Engineer: A tryptophan in a loop marks this site on the target, a NUDIX family hydrolase. The binder is an 82-residue minibinder.

Target: MREEVSAGGVVLFGNAVLLLRKFNGDWVLPKGKVEVGENKEDAALREVLEETGVKADILKYLGEIHYTFKENWDENRAVHKTVFWYLMQARSMDTIPQKEEGFIDAKFVHLDRVVDLARYDDEKEIIKVALDEIKKRLKKN

Starting binder: GLEEELEEALDRILEKLMGNGADAFASKAARSEVSVEELRRMLKNYGVSDELIEYAIKKYKRDPEFRELIRRLKRIADKQDR

This is the structural model for those sequences.
């Protein structure tokens, strides 16, 4: 089974989290493959910028998710993927979704709706971890 | 001919990967290399005939623009993977 490592972000601006919309209508967190020689943090920031146009800064590591999927390139090959997730602060709300990569929209979605809107249960859980971290930071102030 | 059949096969694959978004297949440069073996597996996966696959392999070896097109297709497929 092939192993694949990706990194991505829960990207905040104000009371909203950045999501991407795929052509099939699903809303997902921005992420992409860690390239040879690239550390995970740099990959996460690069993929957020490339997929959404958003420049961001990392606040904290949130954790990792594991799953297996069949590649669109070759359904006979299963891949085990690990995704490293980072809490990020966006420098602005301006987005440019990368349609040539299969994303039809990029949007900051209010905290009250973002978990419900996200497609995958594991990404919903990472968003919840991020929301708990935000709450902790607000209590300290 | 085979060239036209190849173009039609690749258009169908692109449509499966991007829905009706072929217009959005823009000129962004791809980062990943695709081996001949990877290209063969993808075409087989999408039901392309052995004859057309061998034609595509010859084109891949001789045509840098075709190699770039295939690299872009791989990037799209990867982005549609979970």
């Amino acid at each position: 089974m092939r192993e694949e490592v990706s990194a991505g972000g829960v990207v905040l601006f104000g009371n909203a989290v950045l999501l991407l919309r795929k052509f099939n209508g699903d809303w997902v967190l921005p992420k992409g493959k860690v390239e040879v020689g690239e550390n995970k943090e740099d990959a996460a920031l690069r993929e957020v910028l490339e997929e959404t146009g958003v420049k961001a800064d990392i606040l904290k590591y949130l954790g990792e998710i594991h799953y297996t999927f069949k590649e669109n390139w070759d359904e006979n090959r299963a891949v085990h993927k690990t995704v490293f997730w980072y809490l990020m602060q966006a420098r602005s709300m301006d987005t440019i979704p990368q349609k040539e990569e299969g994303f039809i929209d990029a949007k900051f979605v209010h905290l009250d709706r973002v978990v419900d809107l996200a497609r995958y249960d594991d990404e919903k859980e990472i968003i919840k971890v991020a929301l708990d971290e935000i709450k902790k930071r607000l209590k300290k102030n | 001919g085979l060239e036209e059949e190849l173009e039609e096969a690749l258009d169908r694959i692109l449509e499966k990967l991007m829905g009706n978004g072929a217009d959005a297949f823009a000129s962004k440069a791809a980062r990943s290399e695709v081996s001949v073996e990877e290209l063969r597996r993808m075409l087989k996966n999408y039901g392309v005939s052995d004859e057309l696959i061998e034609y595509a392999i010859k084109k891949y070896k001789r045509d840098p623009e075709f190699r770039e097109l295939i690299r872009r297709l791989k990037r799209i497929a990867d982005k549609q993977d979970r």

Analyst: Every structure and binding outcome here is a computed prediction, with no assay behind it. Binder helices 2 and 4 flank that tryptophan, target Trp73, while the binder's last residues reach a patch of charged and aromatic side chains.

Engineer: What do Arg31Lys and Ile76Val do together?

Analyst: Binder loop residue Arg31 pairs with target Glu35 and Glu50, close to target Arg46; Ile76, in helix 4, grazes target Glu100. Computed binding goes up, making this the working design. Lysine keeps the Glu35 salt bridge and valine stays peripheral. Less repulsion from Arg46 might help, but neither mutation is isolated.

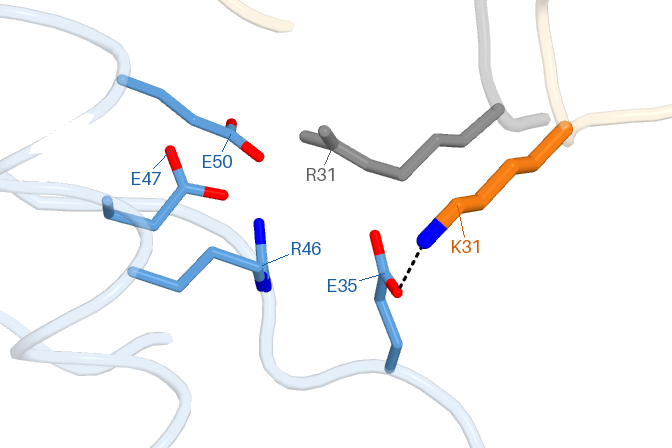
Arg31Lys near target Glu35, Arg46 and Glu50, with the old side chain gray, the new orange and target residues blue. Here and below, any dashes link polar atoms that lie close in one sampled model; the text goes by what most predictions agree on, which may be fewer bonds.

Engineer: And Asn45Met, in helix 2?

Analyst: Asn45 hydrogen-bonds to the target backbone at Asn72, Trp73 and Glu75. The candidate is a predicted loss and is dropped. Methionine rests against target Trp73, Asp74 and Glu75 but cannot donate those bonds, the likely cost.

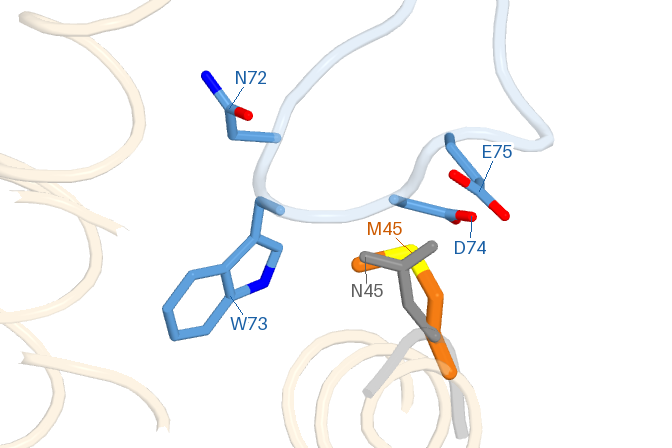
Asn45Met beside target Asn72, Trp73, Asp74 and Glu75.

Engineer: How about Arg41Gly, in the same helix?

Analyst: Arg41 forms a salt bridge with target Asp74 but lies near target Arg77. This brings a predicted gain and is kept. Glycine hardly reaches the target, while binder Glu38 now pairs with Arg77, and binder Val34 and Ala77 meet target Trp73. Removing a bulky positive group may let that loop settle closer.

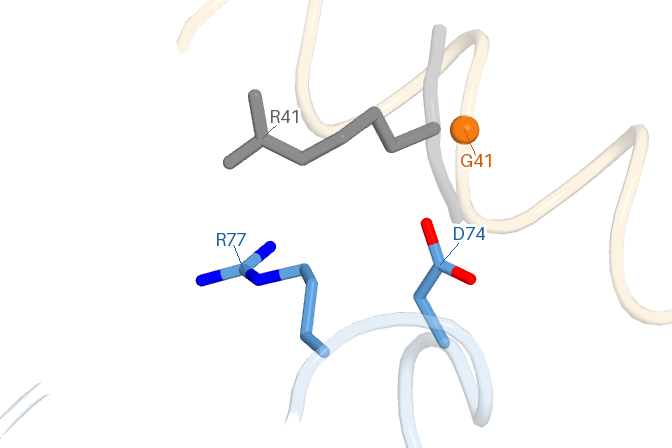
Arg41Gly with target Asp74 and Arg77.

Engineer: What about Leu73Ile with Asp81Gln?

Analyst: Leu73, in helix 4, touches target Trp73. Asp81, in the tail, contacts target Phe69 and Glu71 and hydrogen-bonds to the backbone and side chain of target Asn72. Computed binding goes down sharply, so neither stays. Isoleucine still meets Trp73, but glutamine loses the side-chain bond, and binder Gln80 also loses its bond to Asn72. The longer residue may disturb this polar network, though the pair leaves blame uncertain.

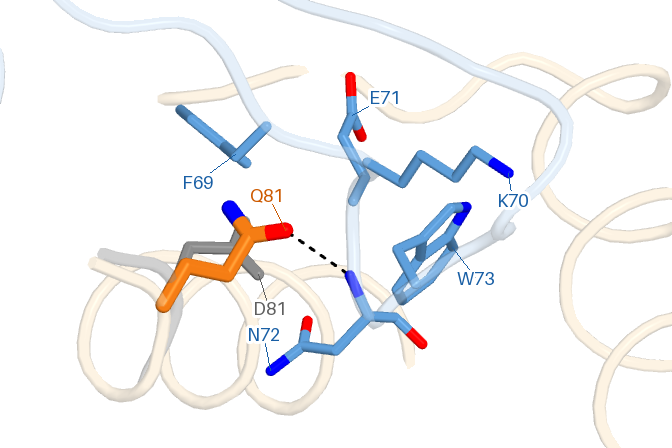
Asp81Gln among target Phe69, Glu71 and Asn72.

Engineer: And Lys79Leu with Arg82Lys?

Analyst: Lys79, in helix 4, pairs with target Glu47 and Glu51 and lies against Glu101 and Phe103. Terminal Arg82 pairs with target Asp122 and contacts Tyr67 and Tyr120, while its backbone bonds to target Lys31, Tyr67 and Lys81. The predicted loss is large, and both are discarded. This candidate cannot be placed reliably, so its contacts are unknown. Lost charge pairing at either position is plausible.

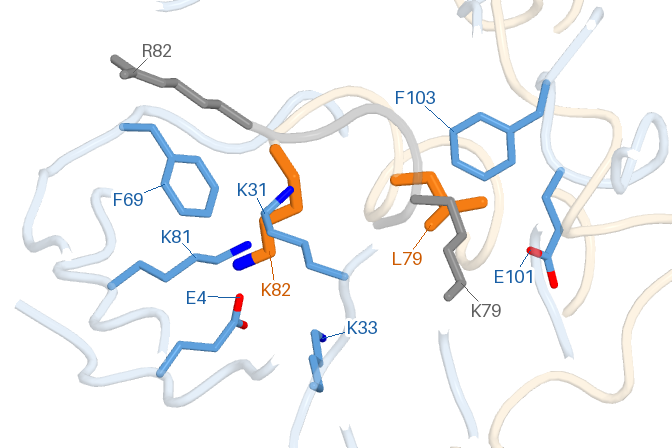
Lys79Leu and Arg82Lys laid onto the earlier design's pose, near target Lys31, Lys81, Glu101 and Phe103.

Engineer: What happens with Ala24Glu and Gly41Arg?

Analyst: Binder loop residue Ala24 touches target Lys99, and Gly41 skims target Asp74. This is expected to be a weaker binder and is set aside. Glutamate contacts target Lys99 and Glu100. Arginine regains Asp74 but again sits near target Arg77, whose bridge to binder Glu38 disappears. That fits the earlier result at 41, although Glu24 may contribute.

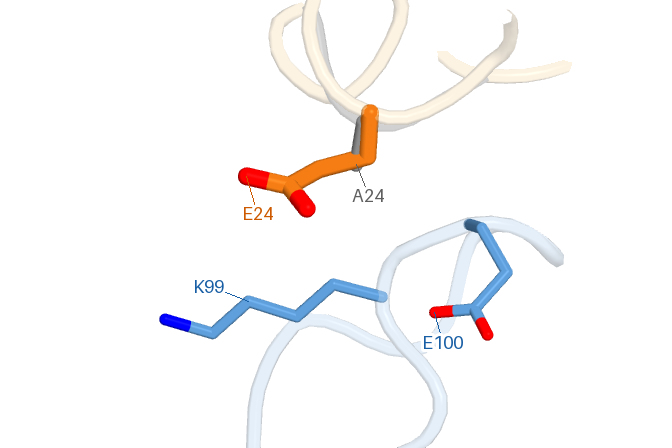
Ala24Glu beside target Lys99 and Glu100.

Engineer: How does Asn45Ser fare?

Analyst: Asn45 currently bonds to the backbone of target Trp73 and Glu75 and touches Asp74. Computed binding is about level, so asparagine stays. Serine keeps only the Asp74 contact. Lost hydrogen bonds alone therefore seem insufficient to explain methionine's result; size may matter more.

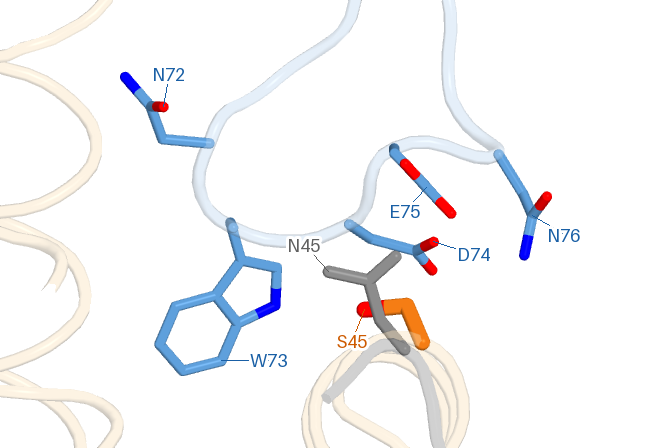
Asn45Ser along the target loop from Asn72 to Asn76.

Engineer: And Met42Ile, in helix 2?

Analyst: Met42 lies against target Trp73. Computed binding goes down steeply, and methionine is retained. Isoleucine still reaches the ring, but binder Glu38 loses its backbone bond to Trp73 and its bridge to target Arg77. Branching near the backbone probably shifts how the helix fits.

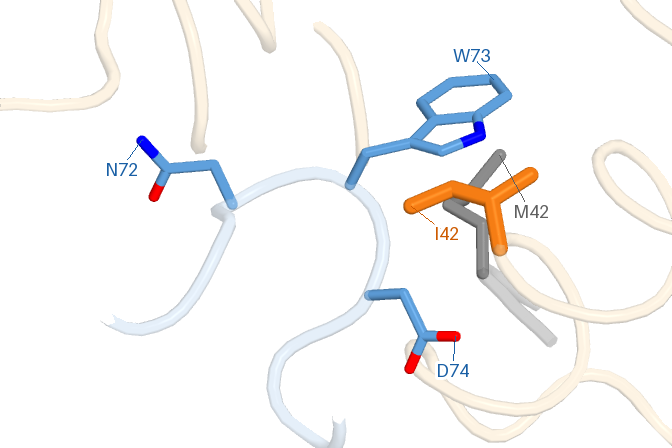
Met42Ile with target Asn72, Trp73 and Asp74.

Engineer: What does Ala26Gly do?

Analyst: Ala26 sits in a binder loop without lasting target contact. There is a predicted gain, and glycine joins the working design. It only brushes target Glu100, so contacts do not explain the result.

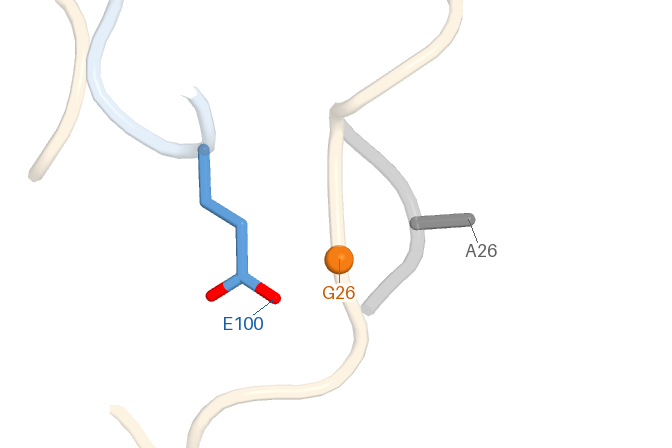
Ala26Gly near target Glu100.

Engineer: What of Asn20Pro, Arg67Lys, Leu73Ile and Asp78Glu together?

Analyst: Neither loop residue Asn20 nor Arg67, in helix 4, steadily contacts the target. Further along that helix, Leu73 touches target Trp73 and Asp78 pairs with target Lys33. The candidate is expected to be a stronger binder, and all four carry forward. Glutamate keeps the salt bridge, isoleucine eases away from Trp73, and the other two remain out of contact. Proline might stiffen its loop, but credit cannot be assigned. Isoleucine's presence here points to Asp81Gln as the likelier cause of that earlier loss.

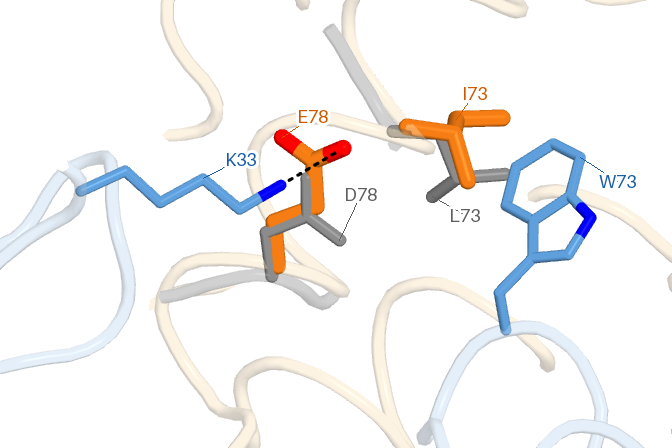
Asp78Glu and Leu73Ile with target Lys33 and Trp73.

Engineer: How about Ala77Gly, in helix 4?

Analyst: Ala77 nestles against target Asn72 and Trp73. A large predicted loss follows, so alanine stays. Glycine only grazes Asn72, and binder Arg82 loses its backbone bond to target Lys31. Removing the methyl group probably costs both packing and helix stability.

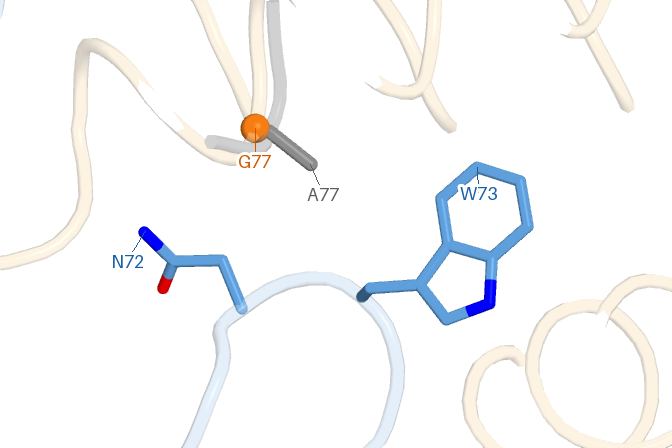
Ala77Gly beside target Asn72 and Trp73.

Engineer: And Ala77Glu?

Analyst: Starting from the same alanine contacts, computed binding goes down heavily, and the mutation is dropped. Glutamate finds no steady partner, binder Leu17 leaves target Asn72, and binder Val34 and Glu38 lose contacts with target Trp73. The space seems too tight for a long, charged group.

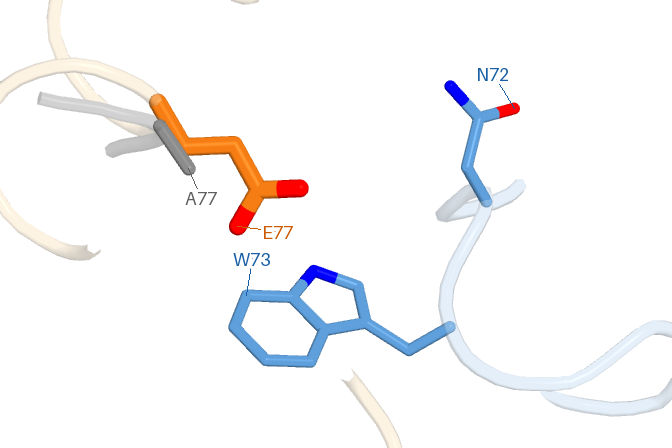
Ala77Glu beside target Asn72 and Trp73.

Engineer: What about Met18Asn with Lys28His?

Analyst: Met18, in helix 1, rests on target Glu100; loop residue Lys28 skims target Glu50, Gln98, Glu100 and Glu101. This is expected to be a much weaker binder, so neither is kept. Asparagine brushes target Phe23 and Asn24, histidine brushes Glu100, and binder Lys31 loses its bridge to target Glu35. Reduced packing or less positive charge near this acidic patch could be responsible.

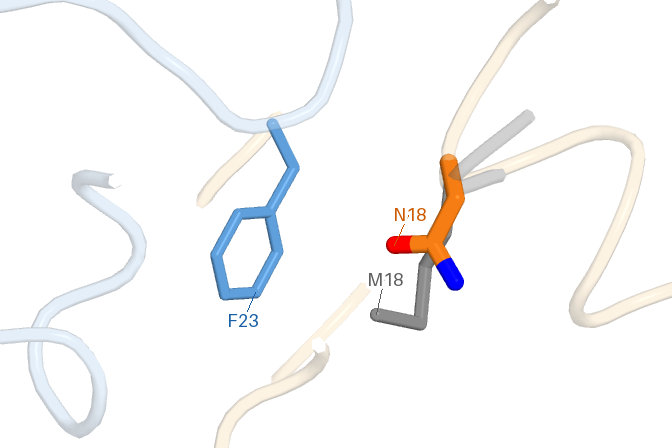
Met18Asn near target Phe23, with the old binder laid onto the new pose.

Engineer: And Met42Val with Asn45Arg?

Analyst: Met42 contacts target Trp73, while Asn45 touches target Asp74 and bonds to the Glu75 backbone. The pair gives a large predicted loss and is rejected. Valine still meets Trp73 and arginine pairs with Asp74, but binder Glu38 trades its backbone bond to Trp73 for a side-chain one and loses its bridge to target Arg77. This resembles Met42Ile, though either mutation could be the cause.

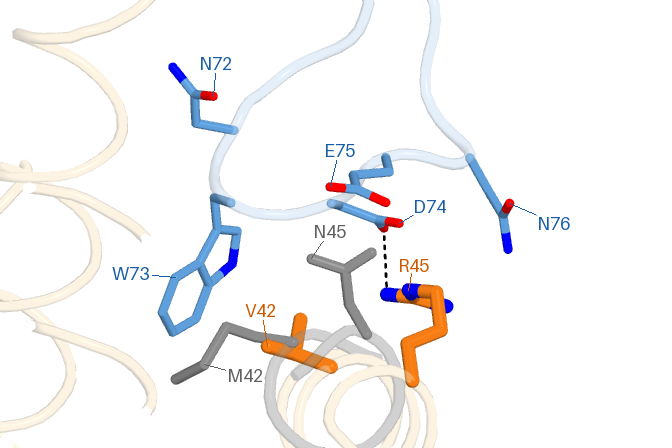
Met42Val and Asn45Arg along the target loop from Asn72 to Asn76.

Engineer: What does Lys31Arg do?

Analyst: Binder Lys31 pairs with target Glu35. Computed binding is essentially unchanged, and lysine remains. Arginine makes the same bridge, so either positive residue seems to serve. Ile76Val may thus have mattered more in the first candidate, although the surrounding sequence now differs.

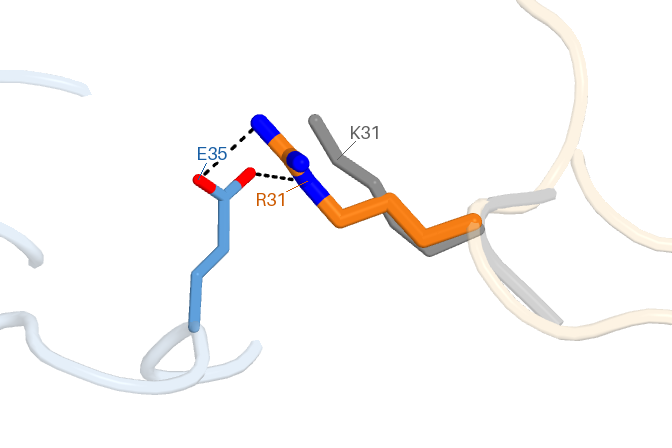
Lys31Arg with target Glu35.

Engineer: And Asn45Arg alone?

Analyst: Asn45 again starts against target Asp74 and the Glu75 backbone. Computed binding goes down a long way, leaving the working design as it is. Arginine bonds to the backbone of target Asn72 and Trp73, but binder Leu17, Glu38 and Tyr46 lose contacts with that loop. As with methionine, a long side chain appears to fit poorly.

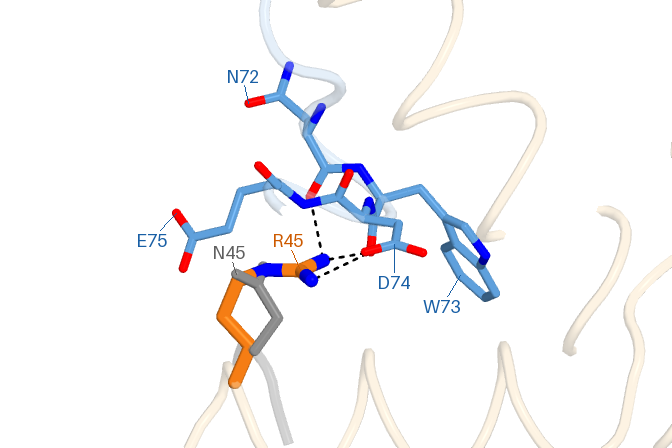
Asn45Arg beside target Asn72, Trp73, Asp74 and Glu75.

Engineer: Which design comes out best overall?

Analyst: The one carrying Asn20Pro, Ala26Gly, Arg31Lys, Arg41Gly, Arg67Lys, Leu73Ile, Ile76Val and Asp78Glu. It shows a large predicted gain over the start, with a confidently modelled interface.

Final binder: GLEEELEEALDRILEKLMGPGADAFGSKAAKSEVSVEELRGMLKNYGVSDELIEYAIKKYKRDPEFKELIRRIKRVAEKQDR

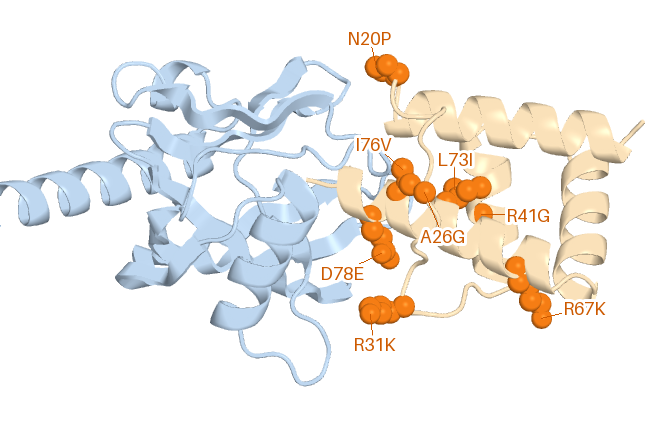
The final complex, with the target pale blue, the binder pale orange and side chains that differ from the start as orange spheres.

Engineer: So what does this target want from a binder?

Analyst: The predictions favor a close fit around target Asn72 and Trp73. On the binder, that means unbranched methionine at 42, alanine at 77, a short polar residue at 45, and glycine over arginine at 41, leaving Glu38 to pair with target Arg77. Lysine or arginine suits binder position 31.

They also favor keeping binder Lys79 and Arg82 against target carboxylates, Asp81 against target Asn72, and Met18 and Lys28 near target Glu100, though that evidence comes from paired mutations. They disfavor branching at 42, long side chains at 45, and glycine or glutamate at 77. Around the tryptophan loop, a new contact can come at the expense of neighboring ones.